# Interface changes in a nanobody designed against a BrnT family toxin

The target was a BrnT family toxin from Actinomycetota, possibly a single domain of the protein. The site lay across strands bearing hydrophobic, aromatic and polar side chains, together with arginines on a helix.

Target sequence: MVQIHRRVHERHPELDAGDVEAAWENYRFAAVRVPGEQEMRTGYDPHGRYIEMVGVLLADGVWLIYHAMTPPSKKTLKEIESARRRGY

Starting nanobody (VHH) sequence: ELQLVESGGGLVQAGGSLTVSCAASGRISDERYWGWSRQAPGKERELVAGILLGIVTYYADSVKGRFTISRDNAKNTLYLQMNSLKPEDTAMYYCAAAEDFDGPLDDVNAMDYWGQGTQVTVSG

Modelled complex:
């Protein structure tokens, strides 16, 4: 189960919660930041936008997505490229 | 300009409990990461617990089940309740906060504001 924090839309009015949820669930890449607690993901929303997202796993097992932006930052794109060169 | 002041440290026997507090000079938004770190002699500083978005979002594996972080927004105060203390918990405990936080929740180098620390010593 996924929840999108209201700050995502407040900071990025072009991103609706449903779009971010779809991109999170249908992600292209995921990176563990803190095992069992925090992940970064990138994925495409229903509009074809490539979205960078960060979520935390709450105690009740719900993912709370509190950061999203499109397109992904240059830092995130470099992280993805590095992972692909290692076969991920 | 944001100031963080820790208190409540002291000497406690192994197996004991202690609460440390961190008073902030002003309101810390729920969107800021607010947490506790510690530095033992001869070791690097490490994050032990953090709250983001009004929610406890991080505990280090070494303290899970023993430490509880909480905040009281009316008092602008962050707490760390430490139970079942062990000698290896001996450290200077620092309160810290980050302005914007989208990086790893255990990244001590991402914190923007630091207190002066309060010493916790666990004997036994």
């Amino acid at each position: 189960m996924v929840q999108i924090h209201r700050r995502v839309h407040e900071r990025h009015p072009e991103l609706d919660a449903g779009d971010v949820e779809a991109a999170w669930e249908n992600y292209r890449f995921a990176a563990v930041r803190v095992p069992g607690e925090q992940e970064m993901r990138t994925g495409y929303d229903p509009h074809g936008r490539y979205i960078e997202m960060v979520g935390v796993l709450l105690a009740d097992g719900v993912w709370l997505i509190y950061h999203a932006m499109t397109p992904p930052s240059k830092k995130t794109l470099k992280e993805i490229e590095s992972a692909r060169r290692r076969g991920y | 300009e944001l100031q963080l002041v820790e208190s409540g440290g002291g000497l406690v026997q192994a197996g004991g409990s202690l609460t440390v507090s961190c008073a902030a000079s002003g309101r810390i938004s729920d969107e800021r990461y607010w947490g506790w770190s510690r530095q033992a002699p001869g070791k690097e500083r490490e994050l032990v617990a953090g709250i983001l978005l009004g929610i406890v979002t991080y505990y280090a594996d070494s303290v899970k089940g023993r430490f509880t972080i909480s905040r009281d927004n009316a008092k602008n105060t962050l707490y760390l309740q430490m139970n079942s203390l062990k000698p290896e918990d001996t450290a200077m405990y620092y309160c810290a906060a980050a302005e914007d936080f989208d990086g790893p929740l255990d990244d001590v180098n991402a914190m923007d504001y630091w207190g002066q620390g309060t010493q916790v010593t666990v004997s036994g």

All structures and binding outcomes were computed, and none was measured experimentally. Residues are numbered sequentially along each chain, without an antibody numbering scheme. Each mutant was made from and compared with the incumbent, the best nanobody so far, and its changes were carried forward only where stated.

## T57->I

T57->I changed a CDR2 threonine that only grazed target E37. Our model estimated that it did not appreciably change binding. Isoleucine made the same marginal contact, suggesting that neither side chain contributed much.

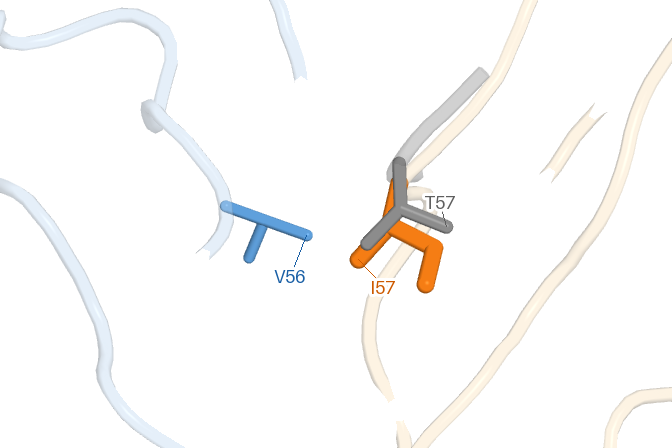
T57->I near target V56, with the old side chain in gray, the new one in orange and target residues in blue. Each close-up shows one of several predicted models, with close polar atoms joined by dashes; the description keeps to bonds found in a majority of the models.

## I55->V and L105->D

I55->V shortened a CDR2 residue that brushed target L64, while L105->D replaced a CDR3 leucine that lay against target Q38 and formed a backbone hydrogen bond to it. There was reason to expect weaker binding from the pair. The mutant could not be placed reliably. A carboxylate may have been a poor substitute for leucine's nonpolar surface, but the changes were not separated.

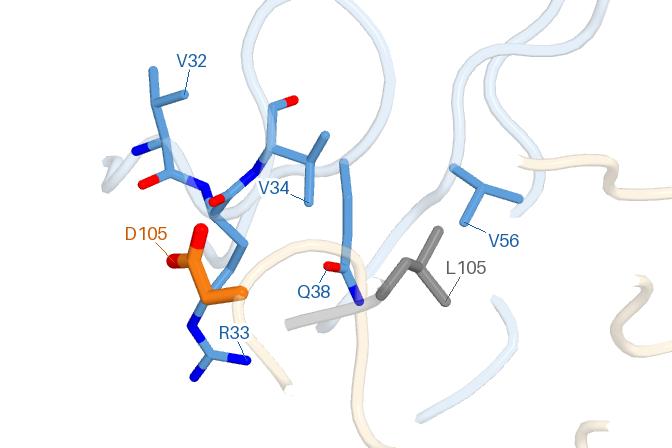
L105->D, laid onto the earlier design's pose, near target R33, V34 and Q38.

## T57->L and L105->T

T57->L, at the fringe of target E37, accompanied L105->T, which replaced the leucine resting on target Q38. Against the incumbent, the predicted binding outcome was a loss. No dependable bound structure emerged. Since position 57 had tolerated isoleucine, the smaller, more polar residue at 105 was the likelier cause, although this remained unproven.

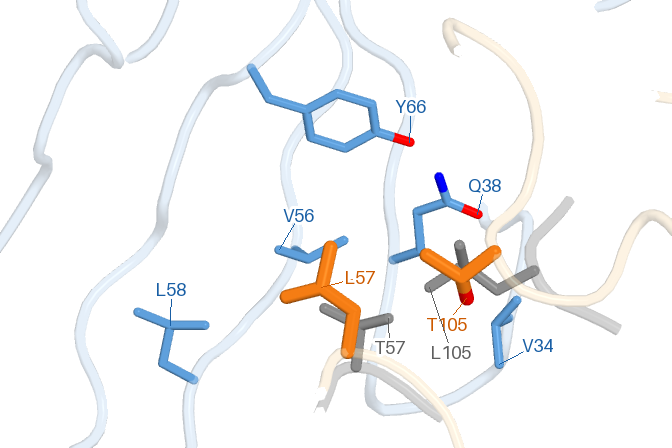
L105->T and T57->L near target V34, Q38, V56, L58 and Y66.

## P104->T

P104->T replaced a CDR3 proline that leaned on target R33. Our model estimated that binding stayed about the same. Threonine kept that contact, so the proline ring appeared dispensable.

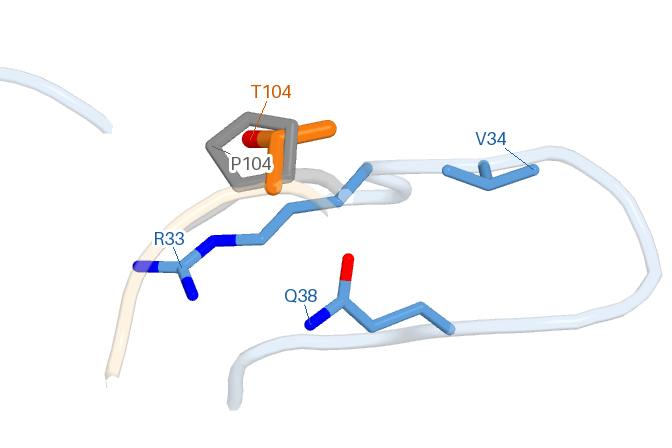
P104->T near target R33, V34 and Q38.

## L53->E and F101->R

L53->E replaced a CDR2 leucine packed against target H5 and Y66, and F101->R replaced a CDR3 phenylalanine in slight contact with that tyrosine. There was reason to expect much weaker binding. The bound arrangement was uncertain. Burying charged groups against aromatic rings can carry a high cost in lost hydration, and either change could have been responsible.

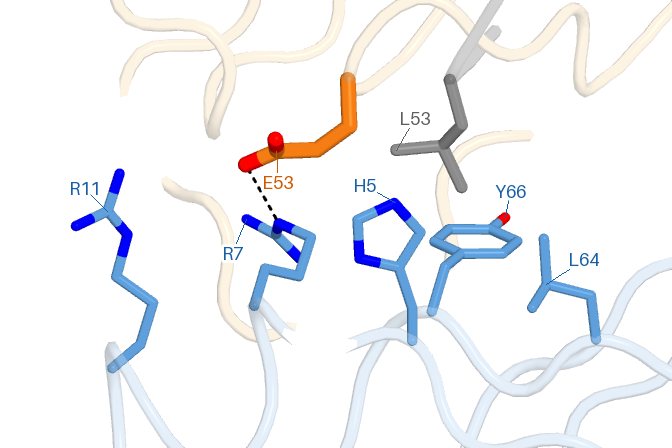
L53->E near target H5, R7, R11, L64 and Y66.

## Y58->F and D102->T

Y58->F removed a hydroxyl from a CDR2 residue skirting target V34 and E37. D102->T replaced a CDR3 aspartate that contacted target H67, formed a backbone hydrogen bond to target R33 and sat near the like charge of target E52. The predicted binding outcome was a gain, and this mutant became the incumbent.

Binder T102 kept the hydrogen bond and histidine contact and also packed against target V54, while binder F58 stayed peripheral. Relief of charge repulsion and added nonpolar contact offered a plausible explanation, though neither change was tested alone.

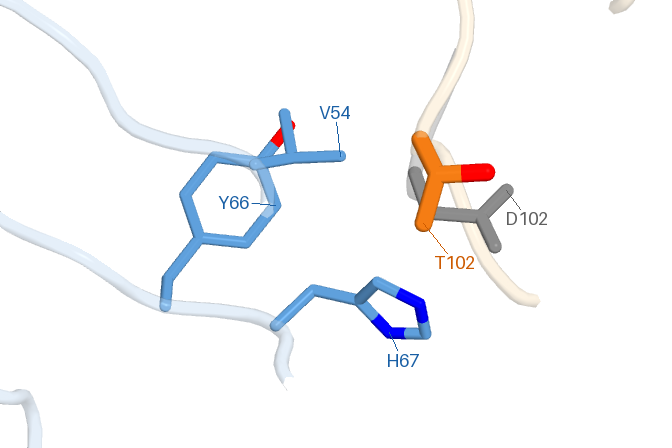
D102->T near target V54, Y66 and H67.

## D106->N

D106->N neutralized a CDR3 aspartate that scarcely reached target V34. Our model estimated that it boosted binding, and it was carried forward. Asparagine made the same faint contact, so the contacts did not explain the gain. A neutral amide may have been easier to bring near the target than a carboxylate.

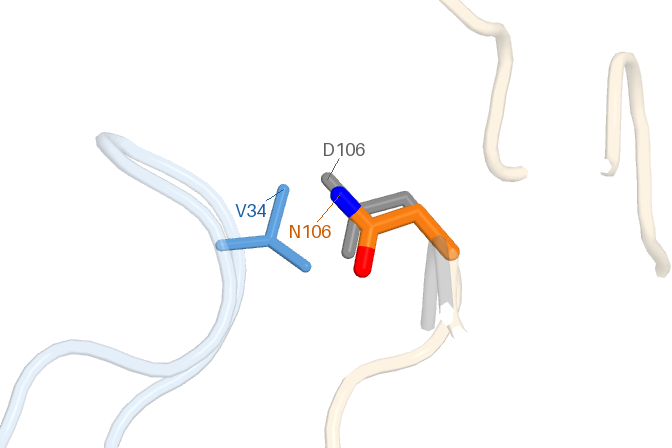
D106->N near target V34.

## P104->Y

P104->Y put an aromatic side chain in place of the proline against target R33. There was reason to expect that it weakened binding. Tyrosine kept that contact and both packed against and hydrogen-bonded to target E79, while binder T102 and G103 gained backbone hydrogen bonds to target R33. However, binder F101 lost its backbone hydrogen bond to target Y66. Accommodating the ring may have cost the loop more than the new contacts returned.

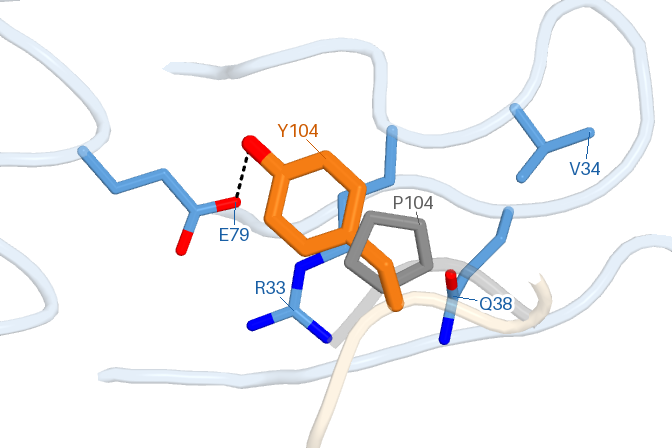
P104->Y near target R33, V34, Q38 and E79.

## L53->F and P104->L

L53->F enlarged the residue lying on target H5 and Y66, and P104->L enlarged the one on target R33. Relative to the incumbent, the computed binding outcome was a large loss. No trustworthy complex was obtained. Crowding at either position, or an altered CDR3 shape, could have accounted for the result.

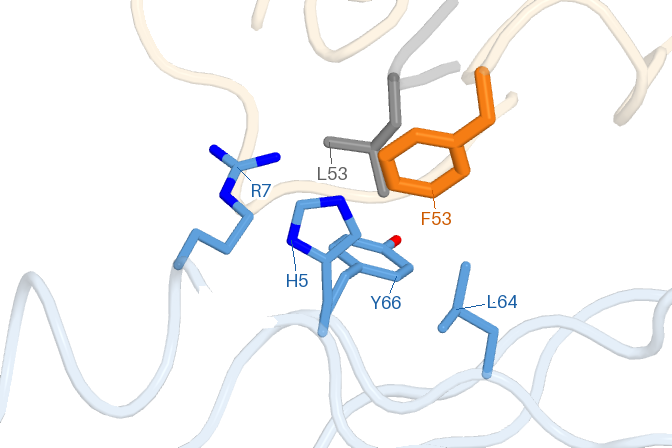
L53->F near target H5, R7, L64 and Y66.

## E31->D

E31->D shortened a CDR1 glutamate that formed a salt bridge with target R11 and lay near the like-charged target E10. Our model estimated that binding was essentially unchanged. Aspartate paired with target R7 and R11 and also packed against R7. Either acid apparently suited these arginines, and the added contacts brought no clear benefit.

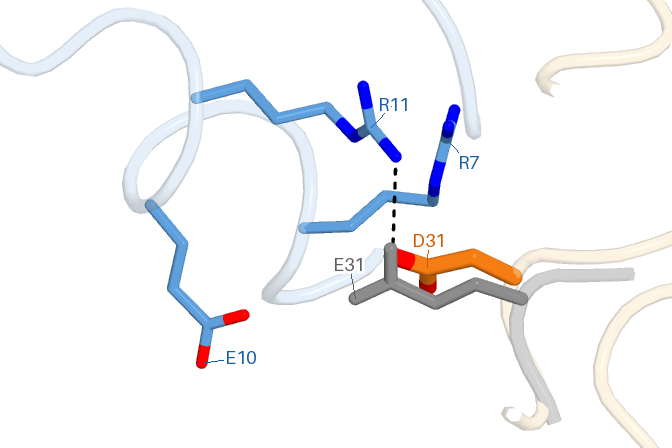
E31->D near target R7, E10 and R11.

## L52->D and F58->L

In CDR2, L52->D replaced a leucine seated on target V56 and Y66, and F58->L replaced a ring at the margin of target V34 and E37. There was reason to expect far weaker binding. The mutant's placement was unresolved. A charge facing a largely nonpolar patch was the more obvious liability, but a contribution from F58->L could not be excluded.

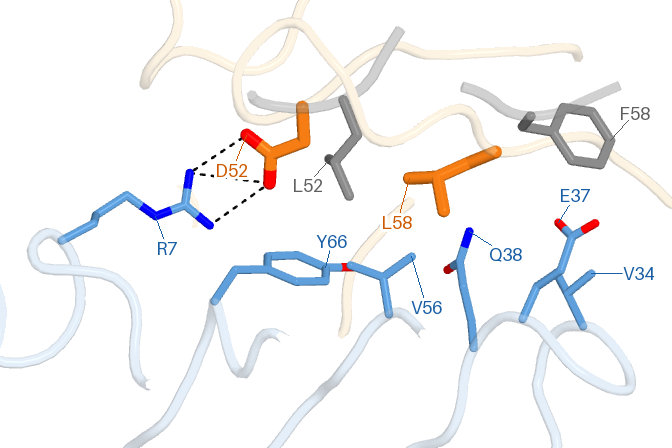
L52->D and F58->L near target V34, E37, V56 and Y66.

## F101->W

F101->W enlarged a residue that, in the incumbent, packed against target Y66 and formed a backbone hydrogen bond to it. The predicted binding outcome was a loss. Tryptophan retained the hydrogen bond but not the packing. The bulkier indole may have been difficult to accommodate.

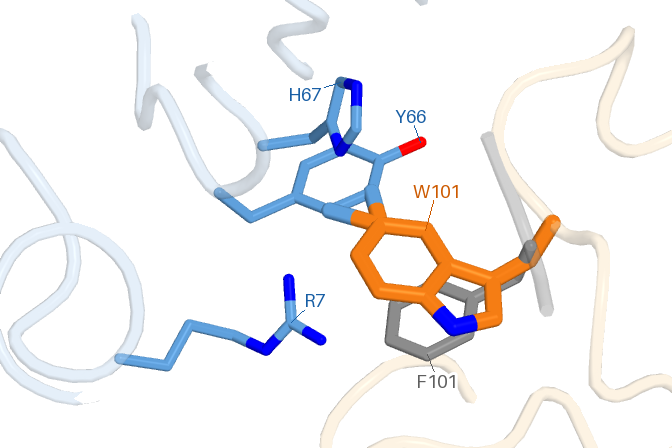
F101->W near target R7, Y66 and H67.

## L52->F

L52->F substituted an aromatic ring for the leucine on target V56 and Y66. Our model estimated that it diminished binding. Phenylalanine still met the tyrosine but no longer packed against the valine, suggesting that leucine's shape mattered as well as its hydrophobicity.

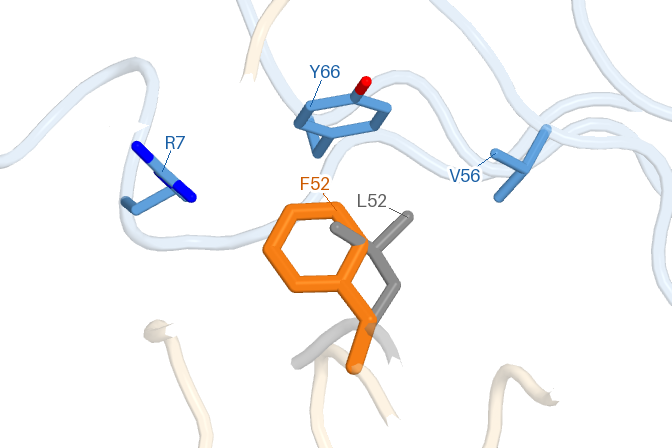
L52->F near target R7, V56 and Y66.

## T102->G

T102->G removed the side chain nestled against target V54 and H67. There was reason to expect that it made binding much weaker. Glycine made only glancing contact with target R33, Q38, V54 and Y66. Lost packing and a more flexible loop probably both contributed.

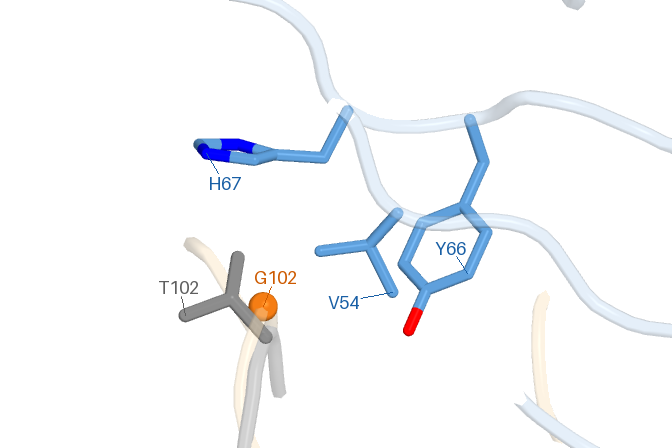
T102->G near target V54, Y66 and H67.

## F101->A

F101->A removed the ring that lay against target Y66. Compared with the incumbent, the predicted binding outcome was a wash. Alanine preserved the backbone hydrogen bond to that tyrosine, and binder N106 gained packing against target V34. The ring apparently added little, or the new contact offset its removal.

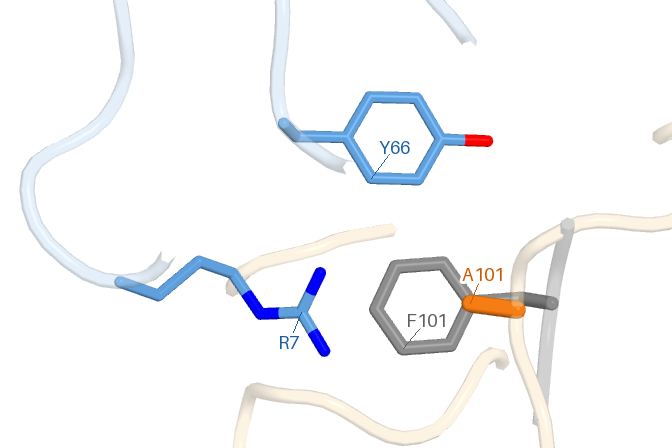
F101->A near target R7 and Y66.

## P104->I

P104->I introduced a branched hydrophobic residue where proline met target R33. Our model estimated that it diminished binding. Isoleucine maintained that contact, but the backbone hydrogen bond between binder F101 and target Y66 disappeared, as it had with P104->Y. Because the smaller threonine had been tolerated, bulk at this position seemed to disturb the loop.

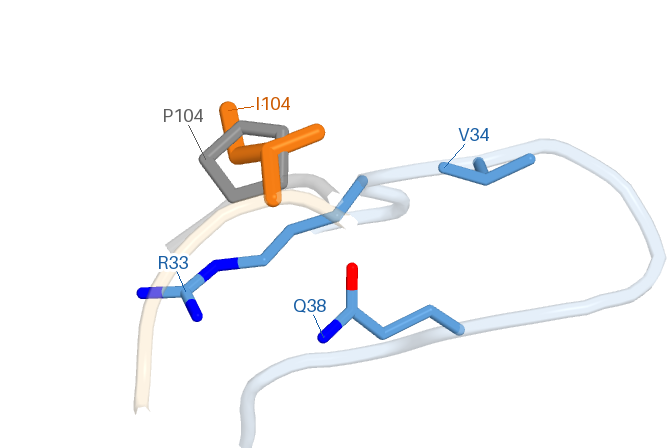
P104->I near target R33, V34 and Q38.

## V56->Y and N106->M

V56->Y replaced the binder's CDR2 valine that contacted the target's own V56, and N106->M replaced the asparagine grazing target V34. There was reason to expect neither stronger nor weaker binding.

The tyrosine packed against target L58 and L64 instead, and methionine settled on target V34. Binder F58 gained contact with target V56, binder T102 gained a backbone hydrogen bond to target R33, and binder E31 no longer lay near target E10. These apparent improvements did not explain the level result, and the changes may have offset each other.

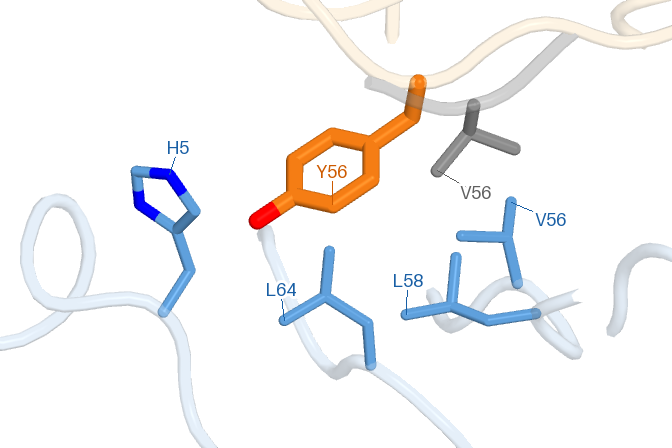
Binder V56->Y near target H5, V56, L58 and L64.

## F101->P

F101->P put proline in place of the phenylalanine that engaged target Y66 through packing and a backbone hydrogen bond. The predicted binding outcome was a gain, and the mutant became the incumbent.

Proline gave up the packing but kept the hydrogen bond, which its carbonyl could still accept. Binder T102 gained a backbone hydrogen bond to target R33, binder N106 packed against target V34, and binder E31 was no longer close to target E10. Since alanine had been neutral and tryptophan unfavorable, proline probably helped by restricting the backbone to a suitable shape without adding bulk.

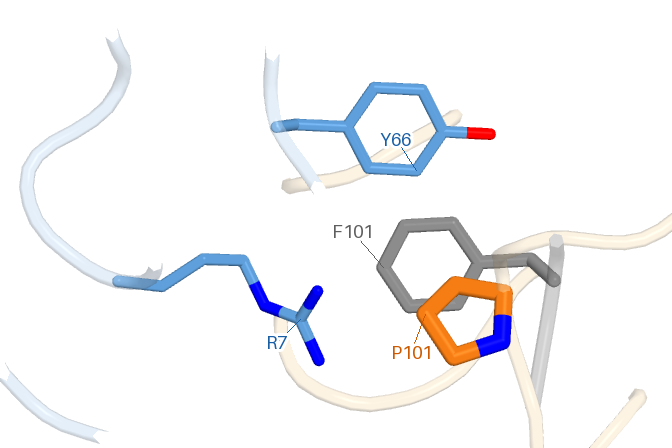
F101->P near target R7 and Y66.

## Y58->F, F101->P, D102->T and D106->N combined

The best design overall carried these four changes. It was predicted to bind far better than the start, and its interface was modelled with confidence.

Final sequence: ELQLVESGGGLVQAGGSLTVSCAASGRISDERYWGWSRQAPGKERELVAGILLGIVTFYADSVKGRFTISRDNAKNTLYLQMNSLKPEDTAMYYCAAAEDPTGPLNDVNAMDYWGQGTQVTVSG

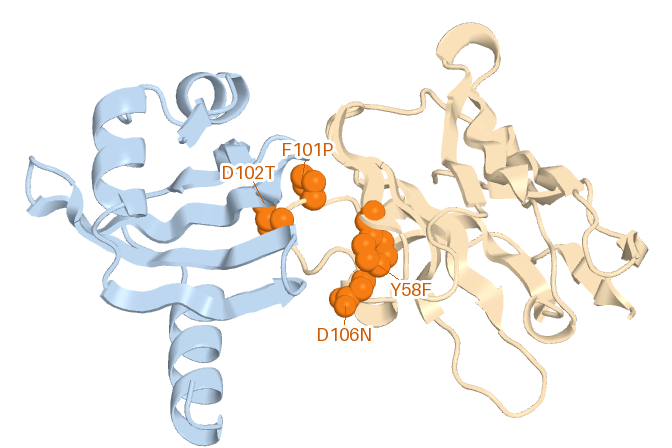
The final complex, with the target in pale blue, the binder in pale orange and side chains that differ from the start as orange spheres.

The predictions favored a binder whose CDR3 formed backbone hydrogen bonds along the target's strands: binder P101 to target Y66, T102 to target R33, and G103 and L105 to target Q38. The preferred side chains were proline at binder 101, threonine at 102 against target H67, and a compact proline or threonine at 104 against target R33. Leucine at binder 105 covered target Q38, and asparagine was preferred to aspartate at 106, beside target V34.

In CDR2, the favored design placed aliphatic residues on the target's nonpolar and aromatic surface: binder L52 on target V56 and Y66, L53 on target H5 and Y66, and V56 on target V56. Binder F58 added contact with target V34. Salt bridges completed the interface, joining either acid at binder 31 to target R7 and R11, and the unvaried framework K64 to target E37.

Single changes argued against glycine at binder 102, tryptophan at 101, phenylalanine at 52 and bulky residues at 104. Paired changes suggested, less firmly, avoiding acids at 52, 53 and 105, phenylalanine at 53, arginine at 101 and threonine at 105. Overall, the predictions favored well-fitting side chains that preserved the CDR3 backbone hydrogen bonds over larger ones that merely reached more of the target.